Editing a minibinder against a Sphingomonas helix-turn-helix protein

The target is a YdaS family helix-turn-helix protein from Sphingomonas.

Target sequence: MDERHLLTALAAFDRALQIAGSQSALARICGCTPGAIYQPRKQGKPLSARFVLKVEAATGVSRHDLRPDFYPRAVEETLHDASVSEKTISVACNQAPLLPKAPADD

Starting binder: PDRDLEEIERLVRALDDMSDDELDRALDRIEDLFERLIRAGRRRAVRRVMRLLESQAGGKRGARVRDLITSLDRQYEAARRAARRRQ

In silico complex, binder last:
């Protein structure tokens, strides 16, 4: 995750905590222990990805701000990838090979 | 050897036996290890992890496992988008 995405994500995490009122309140929203909220905050990490949709639903803080690395905004996607939809991407994930692009460097 | 895959499998099989704090740490660890498998292009390992998680989705910790599956699917989708952008 690049530095701009990280700064955005950390700010969004702070806003969600403020709206929820406490780490314990946010943990109840997520269905986790307070440690799962506290530890990433202590380490300067963004909200764990598995909590993003629950936090958005409860606090209104956008998934695009909470984890911009996993949820890029539609405008950016439209400019770069106008023909692709999330439904098509989901089907393609199940069928498409992973290896042709990633292994060149790994 | 597939140390990352083996660690994920060990964690997933133990989820029902963990305390709540152990569970949340294990779920975070699984997310991290899965990202490493994706970056390494380990497609068969990725599929094996997803099948194992699906088999555990009806267990004691099923709600947590379903949340994890959703998260991992997004990580995989994001990695594929990033690879397309580099093309």
């Amino acid at each position: 995750m690049d530095e701009r995405h990280l700064l955005t994500a950390l700010a969004a995490f702070d806003r969600a905590l403020q709206i929820a009122g406490s780490q314990s309140a946010l943990a109840r929203i997520c269905g986790c222990t307070p440690g799962a909220i506290y530890q990433p905050r202590k380490q300067g990490k963004p909200l764990s990805a598995r909590f993003v949709l629950k936090v958005e639903a409860a606090t209104g803080v956008s998934r695009h701000d909470l984890r911009p690395d996993f949820y890029p905004r539609a405008v950016e996607e439209t400019l770069h990838d106008a023909s692709v939809s999330e439904k098509t991407i989901s089907v393609a994930c199940n069928q498409a090979p992973l290896l042709p692009k990633a292994p060149a460097d790994d | 050897p597939d140390r990352d895959l083996e660690e994920i499998e060990r964690l997933v099989r133990a989820l029902d036996d963990m305390s709540d704090d152990e569970l949340d740490r294990a779920l975070d660890r699984i997310e991290d290890l899965f990202e490493r498998l994706i970056r390494a292009g380990r497609r068969r390992a990725v599929r094996r992890v997803m099948r194992l998680l699906e088999s555990q989705a009806g267990g004691k910790r099923g709600a947590r496992v379903r949340d994890l599956i959703t998260s991992l699917d997004r990580q995989y989708e994001a990695a594929r988008r990033a690879a397309r952008r580099r093309q």

Every structure and outcome here is computed, and none has been confirmed by experiment.

The first step, R74A, is expected to enhance affinity. Arg74, in the binder's fourth helix, only grazes the target's Tyr71, whereas alanine rests against it as the binder repositions. A small nonpolar side chain probably fits beside the aromatic ring better than a long charged one. This design becomes the incumbent, the best so far and the base for further edits.

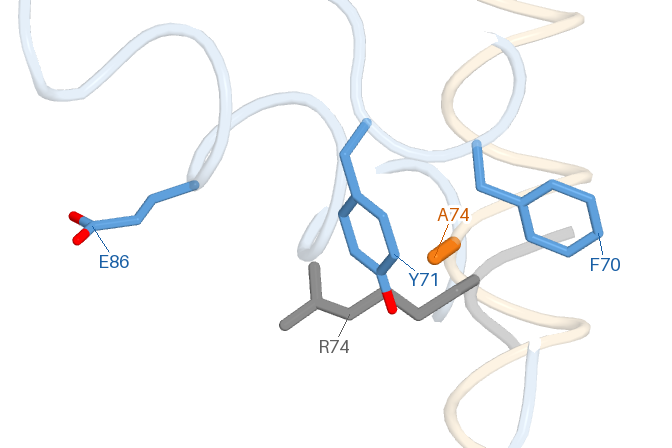
R74A beside target Phe70, Tyr71 and Glu86, with the old side chain gray, the new one orange and target residues blue. Dashes in these pictures mark polar contacts in a single prediction; the text counts only contacts that most of the models share.

With R47M, the ranking is essentially unchanged. This position in the binder's third helix makes no lasting contact with the target as either arginine or methionine, so removing the charge has little to act on. The incumbent stays.

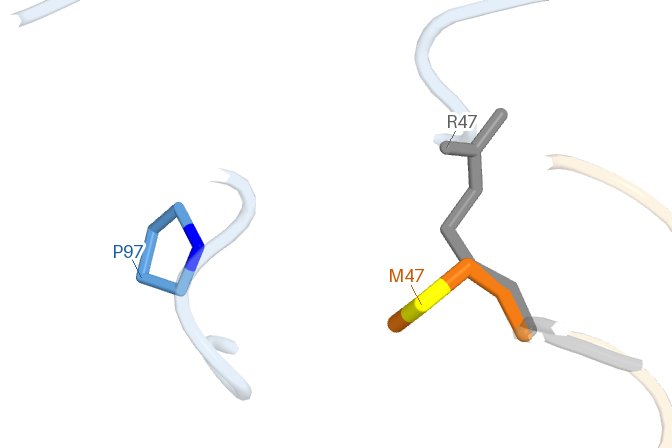
R47M with target Pro97, the old binder overlaid on the new pose.

R80N also leaves predicted affinity about where it was. The binder moves, but neither arginine nor asparagine at this fourth-helix position engages the target consistently. The edit is not kept.

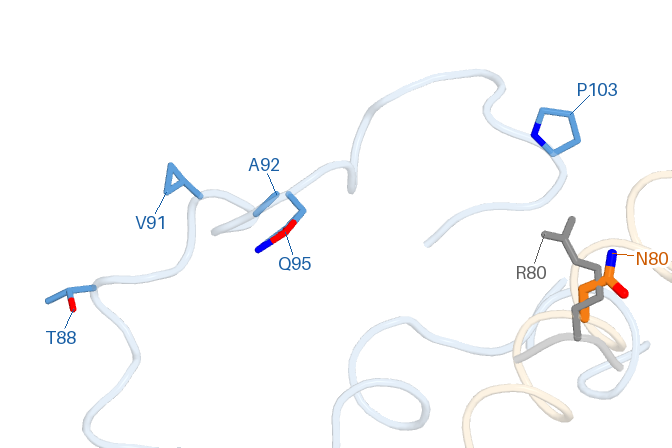
R80N with target Thr88, Val91, Ala92, Gln95 and Pro103.

For E31A/R47K, the predicted effect is strongly negative. Glu31, in the binder's second helix, hydrogen bonds to the backbone of target Ala49 and Arg50 and forms a salt bridge with Arg50. Alanine can do neither. The binder shifts, and although its Glu35 finds target Arg67 and Phe70, its Asp28 loses a hydrogen bond to Ser48 and its Ala74 leaves Tyr71. Position 47 remains out of contact, so losing the glutamate is the likelier cause. Both edits are dropped.

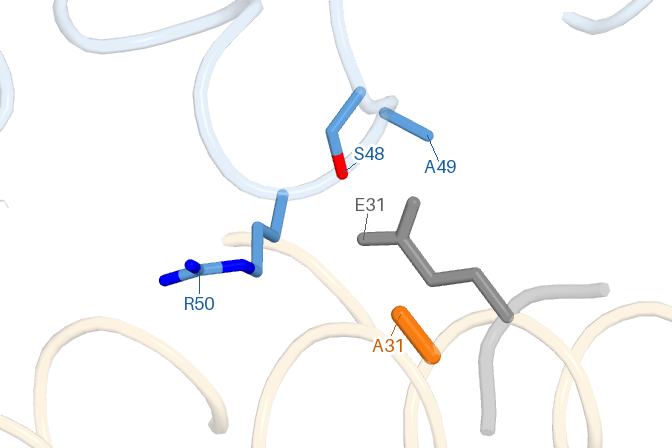
E31A with target Ser48, Ala49 and Arg50.

R64D/S71E ranks far lower and is discarded. In the incumbent's fourth helix, Arg64 hydrogen bonds to the backbone of target Gly31, and Ser71 lies against target Ala49 and Arg50. The variant has no reliably predicted binding arrangement, so its contacts cannot be read. Aspartate cannot donate that hydrogen bond, and glutamate may be too large for the serine's space, but the two effects cannot be separated.

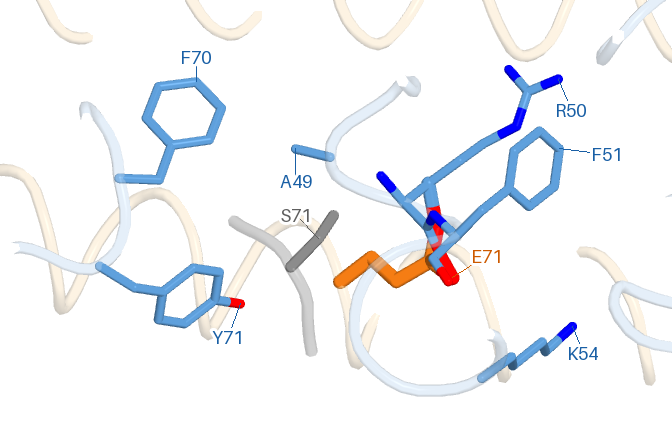
S71E with target Ala49, Arg50, Phe51, Lys54, Phe70 and Tyr71.

D67R is expected to reduce affinity sharply. The binder's Asp67, in the fourth helix, forms a salt bridge with target Lys54. Arginine still reaches that lysine but puts one positive charge beside another. Since this edit comes alone, it is good evidence that the position favors an acid over a base. Asp67 stays.

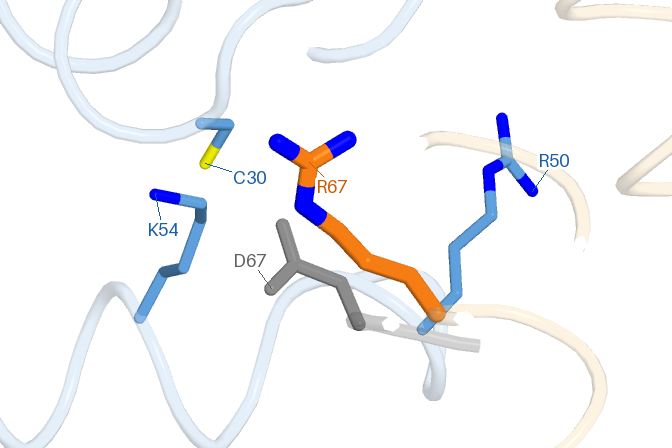
D67R with target Cys30, Arg50 and Lys54.

The predicted effect of D24F/A78T is strongly negative. Asp24, in the binder's second helix, hydrogen bonds to both the side chain and backbone of target Thr33, touches Ala36, and holds Arg50 through a salt bridge and a backbone hydrogen bond. Binder Ala78 sits against target Phe70 and Pro72. The edited binder cannot be placed with confidence and is set aside. Phenylalanine lacks the carboxylate behind much of that network, though the threonine may also contribute.

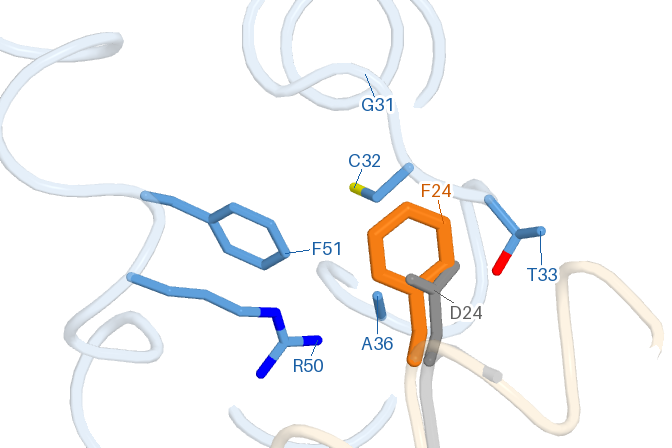
D24F overlaid on the earlier design's pose, with target Gly31, Cys32, Thr33, Ala36, Arg50 and Phe51.

D24G/D32Y likewise ranks far lower, again without a dependable model of the complex. Binder Asp32 has no regular partner on the target, which points suspicion at position 24. Glycine removes the side chain that links target Thr33 and Arg50, and it tends to loosen helices. With both a bulky and a minimal replacement faring badly, the missing carboxylate is a plausible common cause, though each comes with another edit. The incumbent holds.

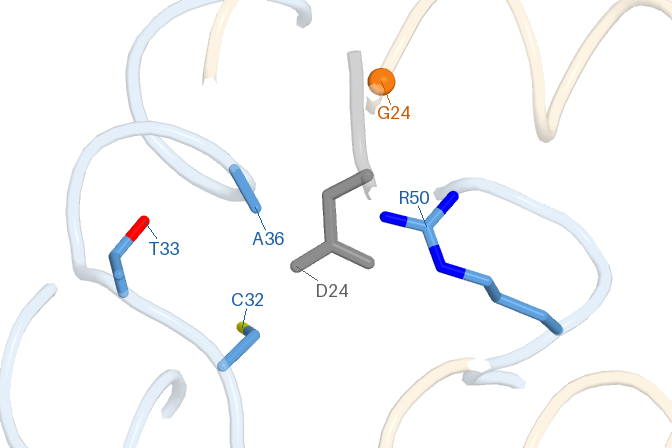
D24G with target Cys32, Thr33, Ala36 and Arg50.

T70I/S71A is expected to enhance affinity. Binder Thr70 skims target Leu53, and isoleucine lightly reaches Tyr71 as well. At binder position 71, alanine keeps the serine's contact with target Ala49 and gives up the one with Arg50. As the binder resettles, its Glu31 closes on Ala49 and its Arg81 forms a salt bridge with target Glu77. Both edits replace hydroxyl-bearing residues with nonpolar ones, which plausibly suits this hydrophobic patch. They enter the incumbent together.

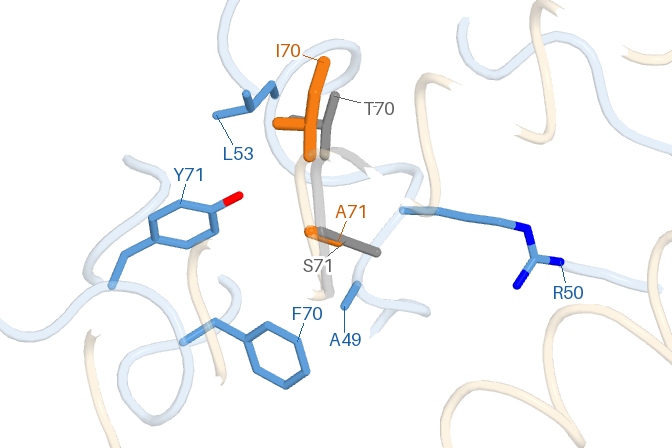
T70I/S71A with target Ala49, Arg50, Leu53, Phe70 and Tyr71.

Chemically modest as it is, L27I/D28E ranks far lower. Isoleucine lies against target Arg50 as the binder's Leu27 does. But Asp28 hydrogen bonds to target Ser48 and forms a salt bridge with Arg50, and the longer glutamate keeps neither. The displaced binder also loses hydrogen bonds from its Asp21, Asp24 and Glu31 to target Thr33, Arg50 and Ala49, respectively. Side-chain length and shape appear to matter along the second helix even when charge is preserved. The pair is dropped.

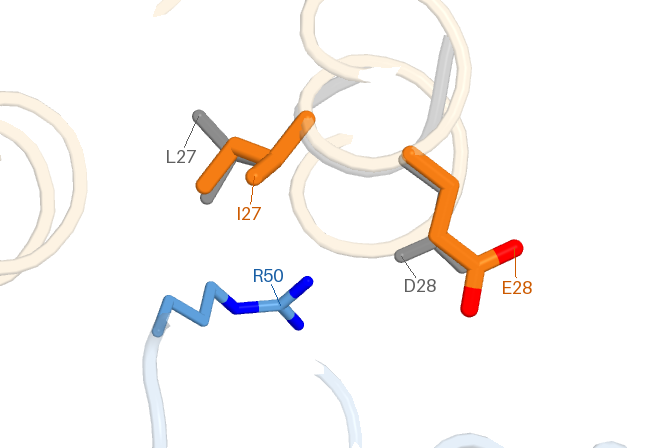
L27I/D28E with target Arg50, the old binder overlaid on the new pose.

For Q75L/A82R, the predicted effect is positive. Binder Gln75 already lies against target Phe70, and leucine offers that ring a fully nonpolar partner. Binder Ala82 is out of contact, while arginine just reaches target Asp69. The binder also moves: its Glu31 gives up the salt bridge and hydrogen bond to Arg50, touches Phe70, and joins Glu35 in pairing with target Arg67. The gain could come from either edit or from this rearrangement, and both edits are carried forward.

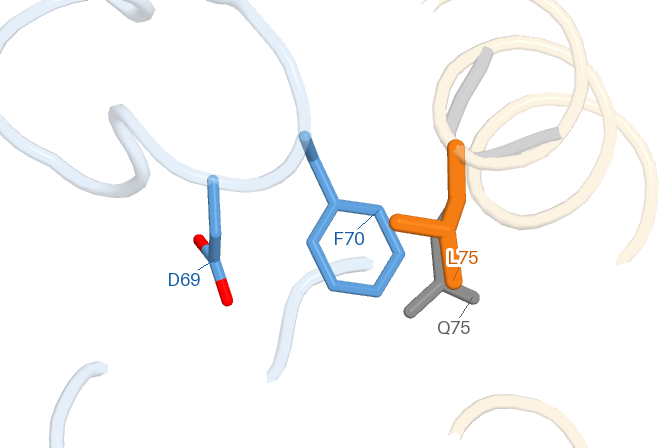
Q75L with target Asp69 and Phe70, the old binder overlaid on the new pose.

L68N/L75V is expected to reduce affinity substantially. Binder position 68 only brushes target Arg50, as leucine or as asparagine. Val75 still meets target Phe70, but the binder shifts, and its Glu31 and Ala71 leave that ring while Ala78 reaches it. The shorter valine may seat Phe70 less well, and both new residues are poorer helix formers than leucine. The incumbent keeps both leucines.

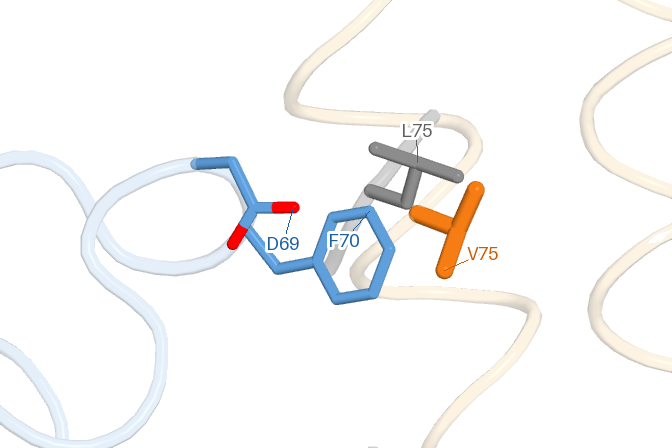
L75V with target Asp69 and Phe70.

D20K makes no appreciable difference to the ranking. This second-helix position has only a glancing contact with target Thr33 before and after, which probably explains why it tolerates a charge reversal. The edit is not kept.

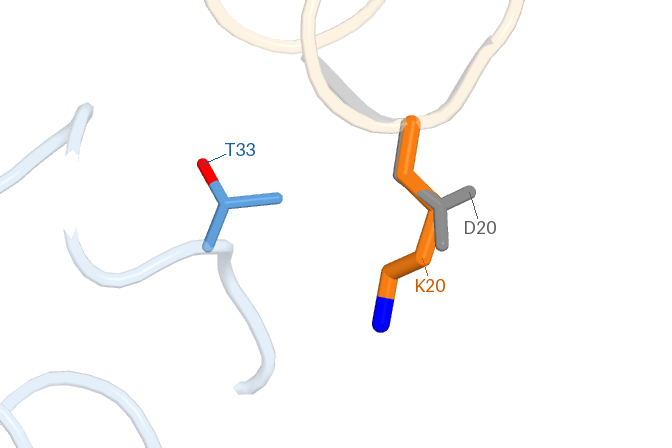
D20K with target Thr33.

The predicted effect of L68F is neutral. Phenylalanine makes fuller contact with target Arg50 than leucine does, and binder Glu31 regains its hydrogen bond to the Arg50 backbone. In exchange, Glu31 leaves target Phe70, binder Ala71 trades Ala49 and Phe70 for Arg50, and binder Arg64 comes close to the like charge of Arg50. Gains and losses seem to cancel, and Leu68 remains.

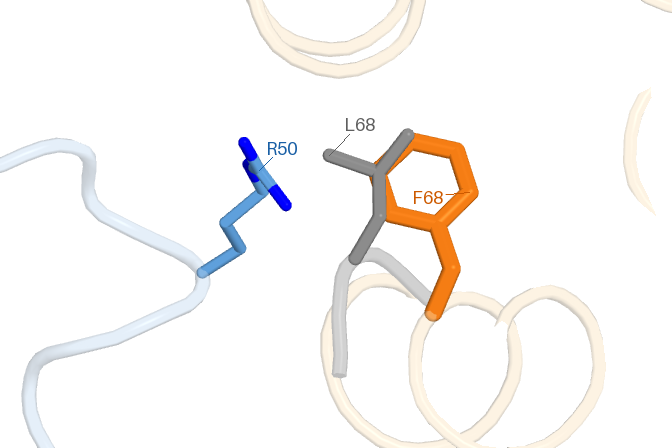
L68F with target Arg50.

A78L/R86A ranks higher and becomes the incumbent. Binder Ala78 touches target Pro72, and the larger leucine spans both Pro72 and Glu77. In the adjusted complex, binder Glu31 recovers its hydrogen bond to the Arg50 backbone and leaves Phe70. Binder position 86 has no persistent contact before or after, so the wider reach of Leu78 is the more natural explanation, although it is not tested alone.

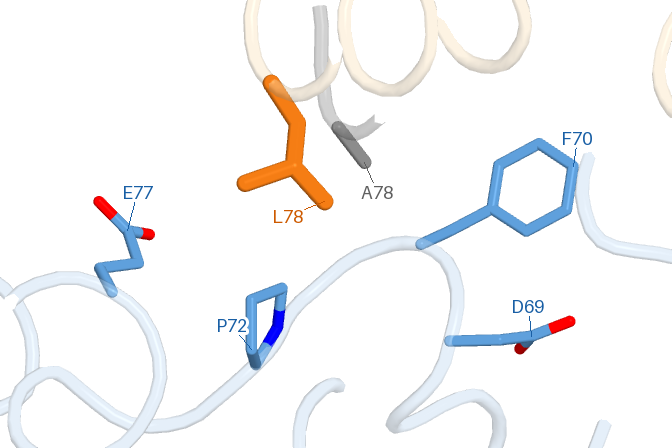
A78L with target Asp69, Phe70, Pro72 and Glu77.

E31S/R85Y is expected to reduce affinity greatly. Binder Glu31 now lies along target Ser48 and Ala49, hydrogen bonds to the backbone of Ala49 and Arg50, and forms a salt bridge with Arg67. Serine merely rests against Arg50. The binder shifts, its Asp28 again loses Ser48, and its Ala71 leaves Ala49 and Phe70. Binder position 85 gives up only a faint contact with target Asp81. As with alanine, a short neutral residue at 31 seems unable to hold the interface in register. Neither edit is kept.

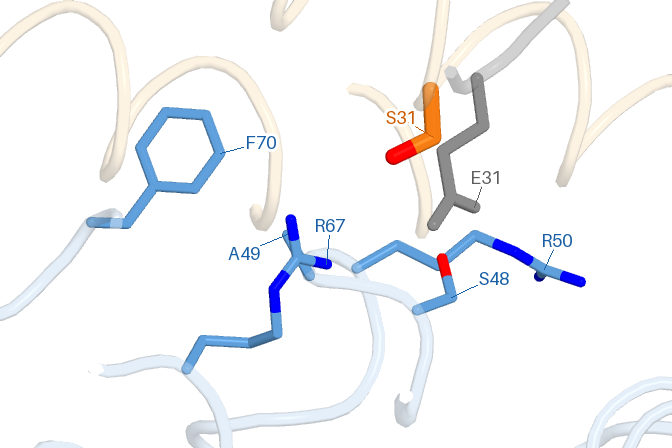
E31S with target Ser48, Ala49, Arg50, Arg67 and Phe70.

With D24E/L68D, the design ranks lower. Glutamate keeps the hold of binder Asp24 on target Arg50 and Ala36 but loses Cys32 and the hydrogen bonds to Thr33. At binder position 68, aspartate only grazes Arg50, which the incumbent's leucine now contacts more fully. Binder Glu31 also loses its Arg67 salt bridge and its hydrogen bond to Arg50. Retaining an acid at 24 may be why the drop is milder than with phenylalanine or glycine. The incumbent stands.

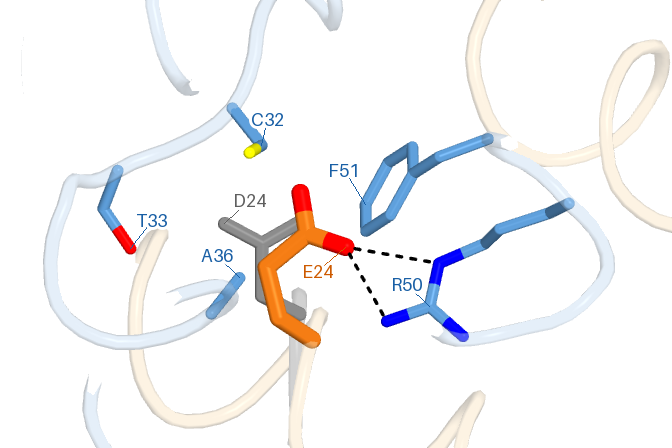
D24E with target Cys32, Thr33, Ala36, Arg50 and Phe51.

E35I/L68S leaves predicted affinity about level. Binder Glu35 pairs with target Arg67 but also sits near the like charge of Asp69. Isoleucine removes both the attraction and the repulsion while staying against Phe70, which may be an even trade. Serine at binder position 68 loosens the contact with Arg50 at no evident net cost. The pair is not adopted.

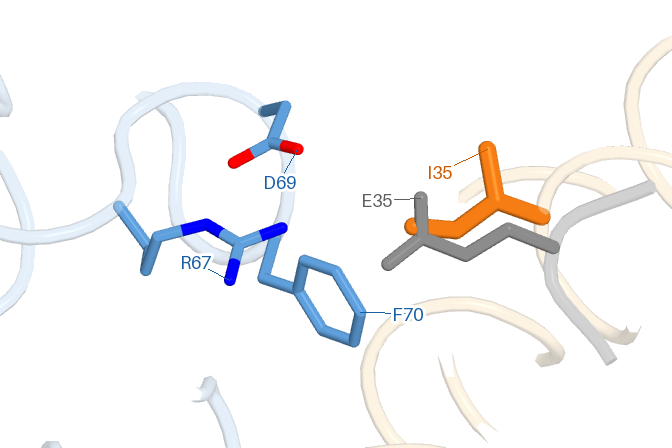
E35I with target Arg67, Asp69 and Phe70.

R64F/R85Q ranks about the same, so the incumbent stays. Phenylalanine cannot make the hydrogen bond from binder Arg64 to the backbone of target Gly31, and glutamine loses the slight contact between binder Arg85 and target Asp81. Neither interaction appears essential. In hindsight, a lost Gly31 bond alone is unlikely to explain the steep fall with R64D/S71E.

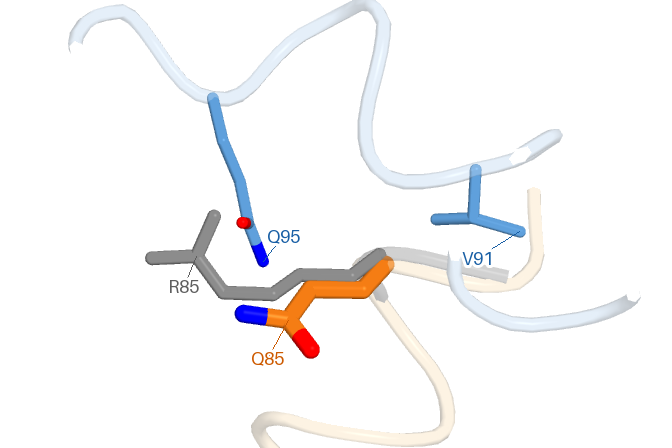
R85Q with target Val91 and Gln95, the old binder overlaid on the new pose.

The best design overall carries T70I, S71A, R74A, Q75L, A78L, A82R and R86A, all toward the binder's C-terminal end. It ranks far higher than the start, and its interface is predicted with confidence.

Final binder: PDRDLEEIERLVRALDDMSDDELDRALDRIEDLFERLIRAGRRRAVRRVMRLLESQAGGKRGARVRDLIIALDALYELARRRARRAQ

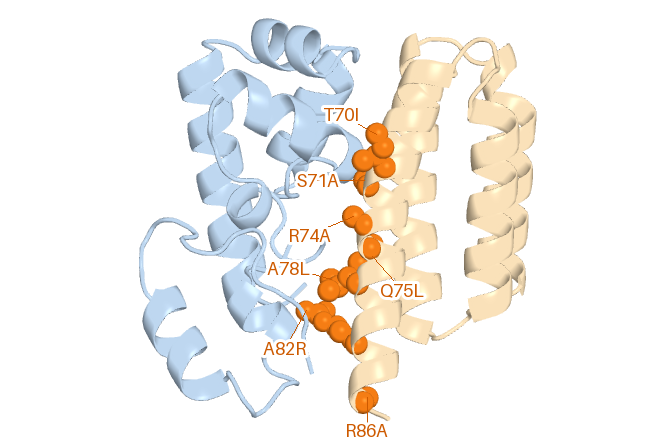
The final complex, with the target pale blue, the binder pale orange and side chains that differ from the start as orange spheres.

Against this target, the predictions favor a binder with an acidic second helix and a largely nonpolar face on the fourth. The binder's acids need the right length: Asp24 for target Thr33 and Arg50, Asp28 for Ser48 and Arg50, and Glu31 for Arg67 and the backbone of Ala49 and Arg50. Binder Asp21 adds a hydrogen bond to Thr33, Leu27 rests against Arg50, and Asp67 supplies the negative charge facing Lys54.

On the binder's fourth helix, the predictions favor small alanines at 71 and 74, against target Ala49, Phe70 and Tyr71, with larger hydrophobic residues around them: Ile70 near Leu53, Leu75 on Phe70, and Leu78 on Pro72 and Glu77. Beyond these, binder Arg81 pairs with target Glu77 and Arg82 lies against His80. Most of these preferences rest on paired edits, so they are firmer as a pattern than one by one.

Binder positions 20, 35, 47, 64, 68, 80 and 85 each accept at least one substitution with little predicted change. The predictions argue against a positive charge at 67, removing or lengthening the acids at 24 and 28, and short neutral residues at 31, and more tentatively against glutamate at 71 or valine at 75.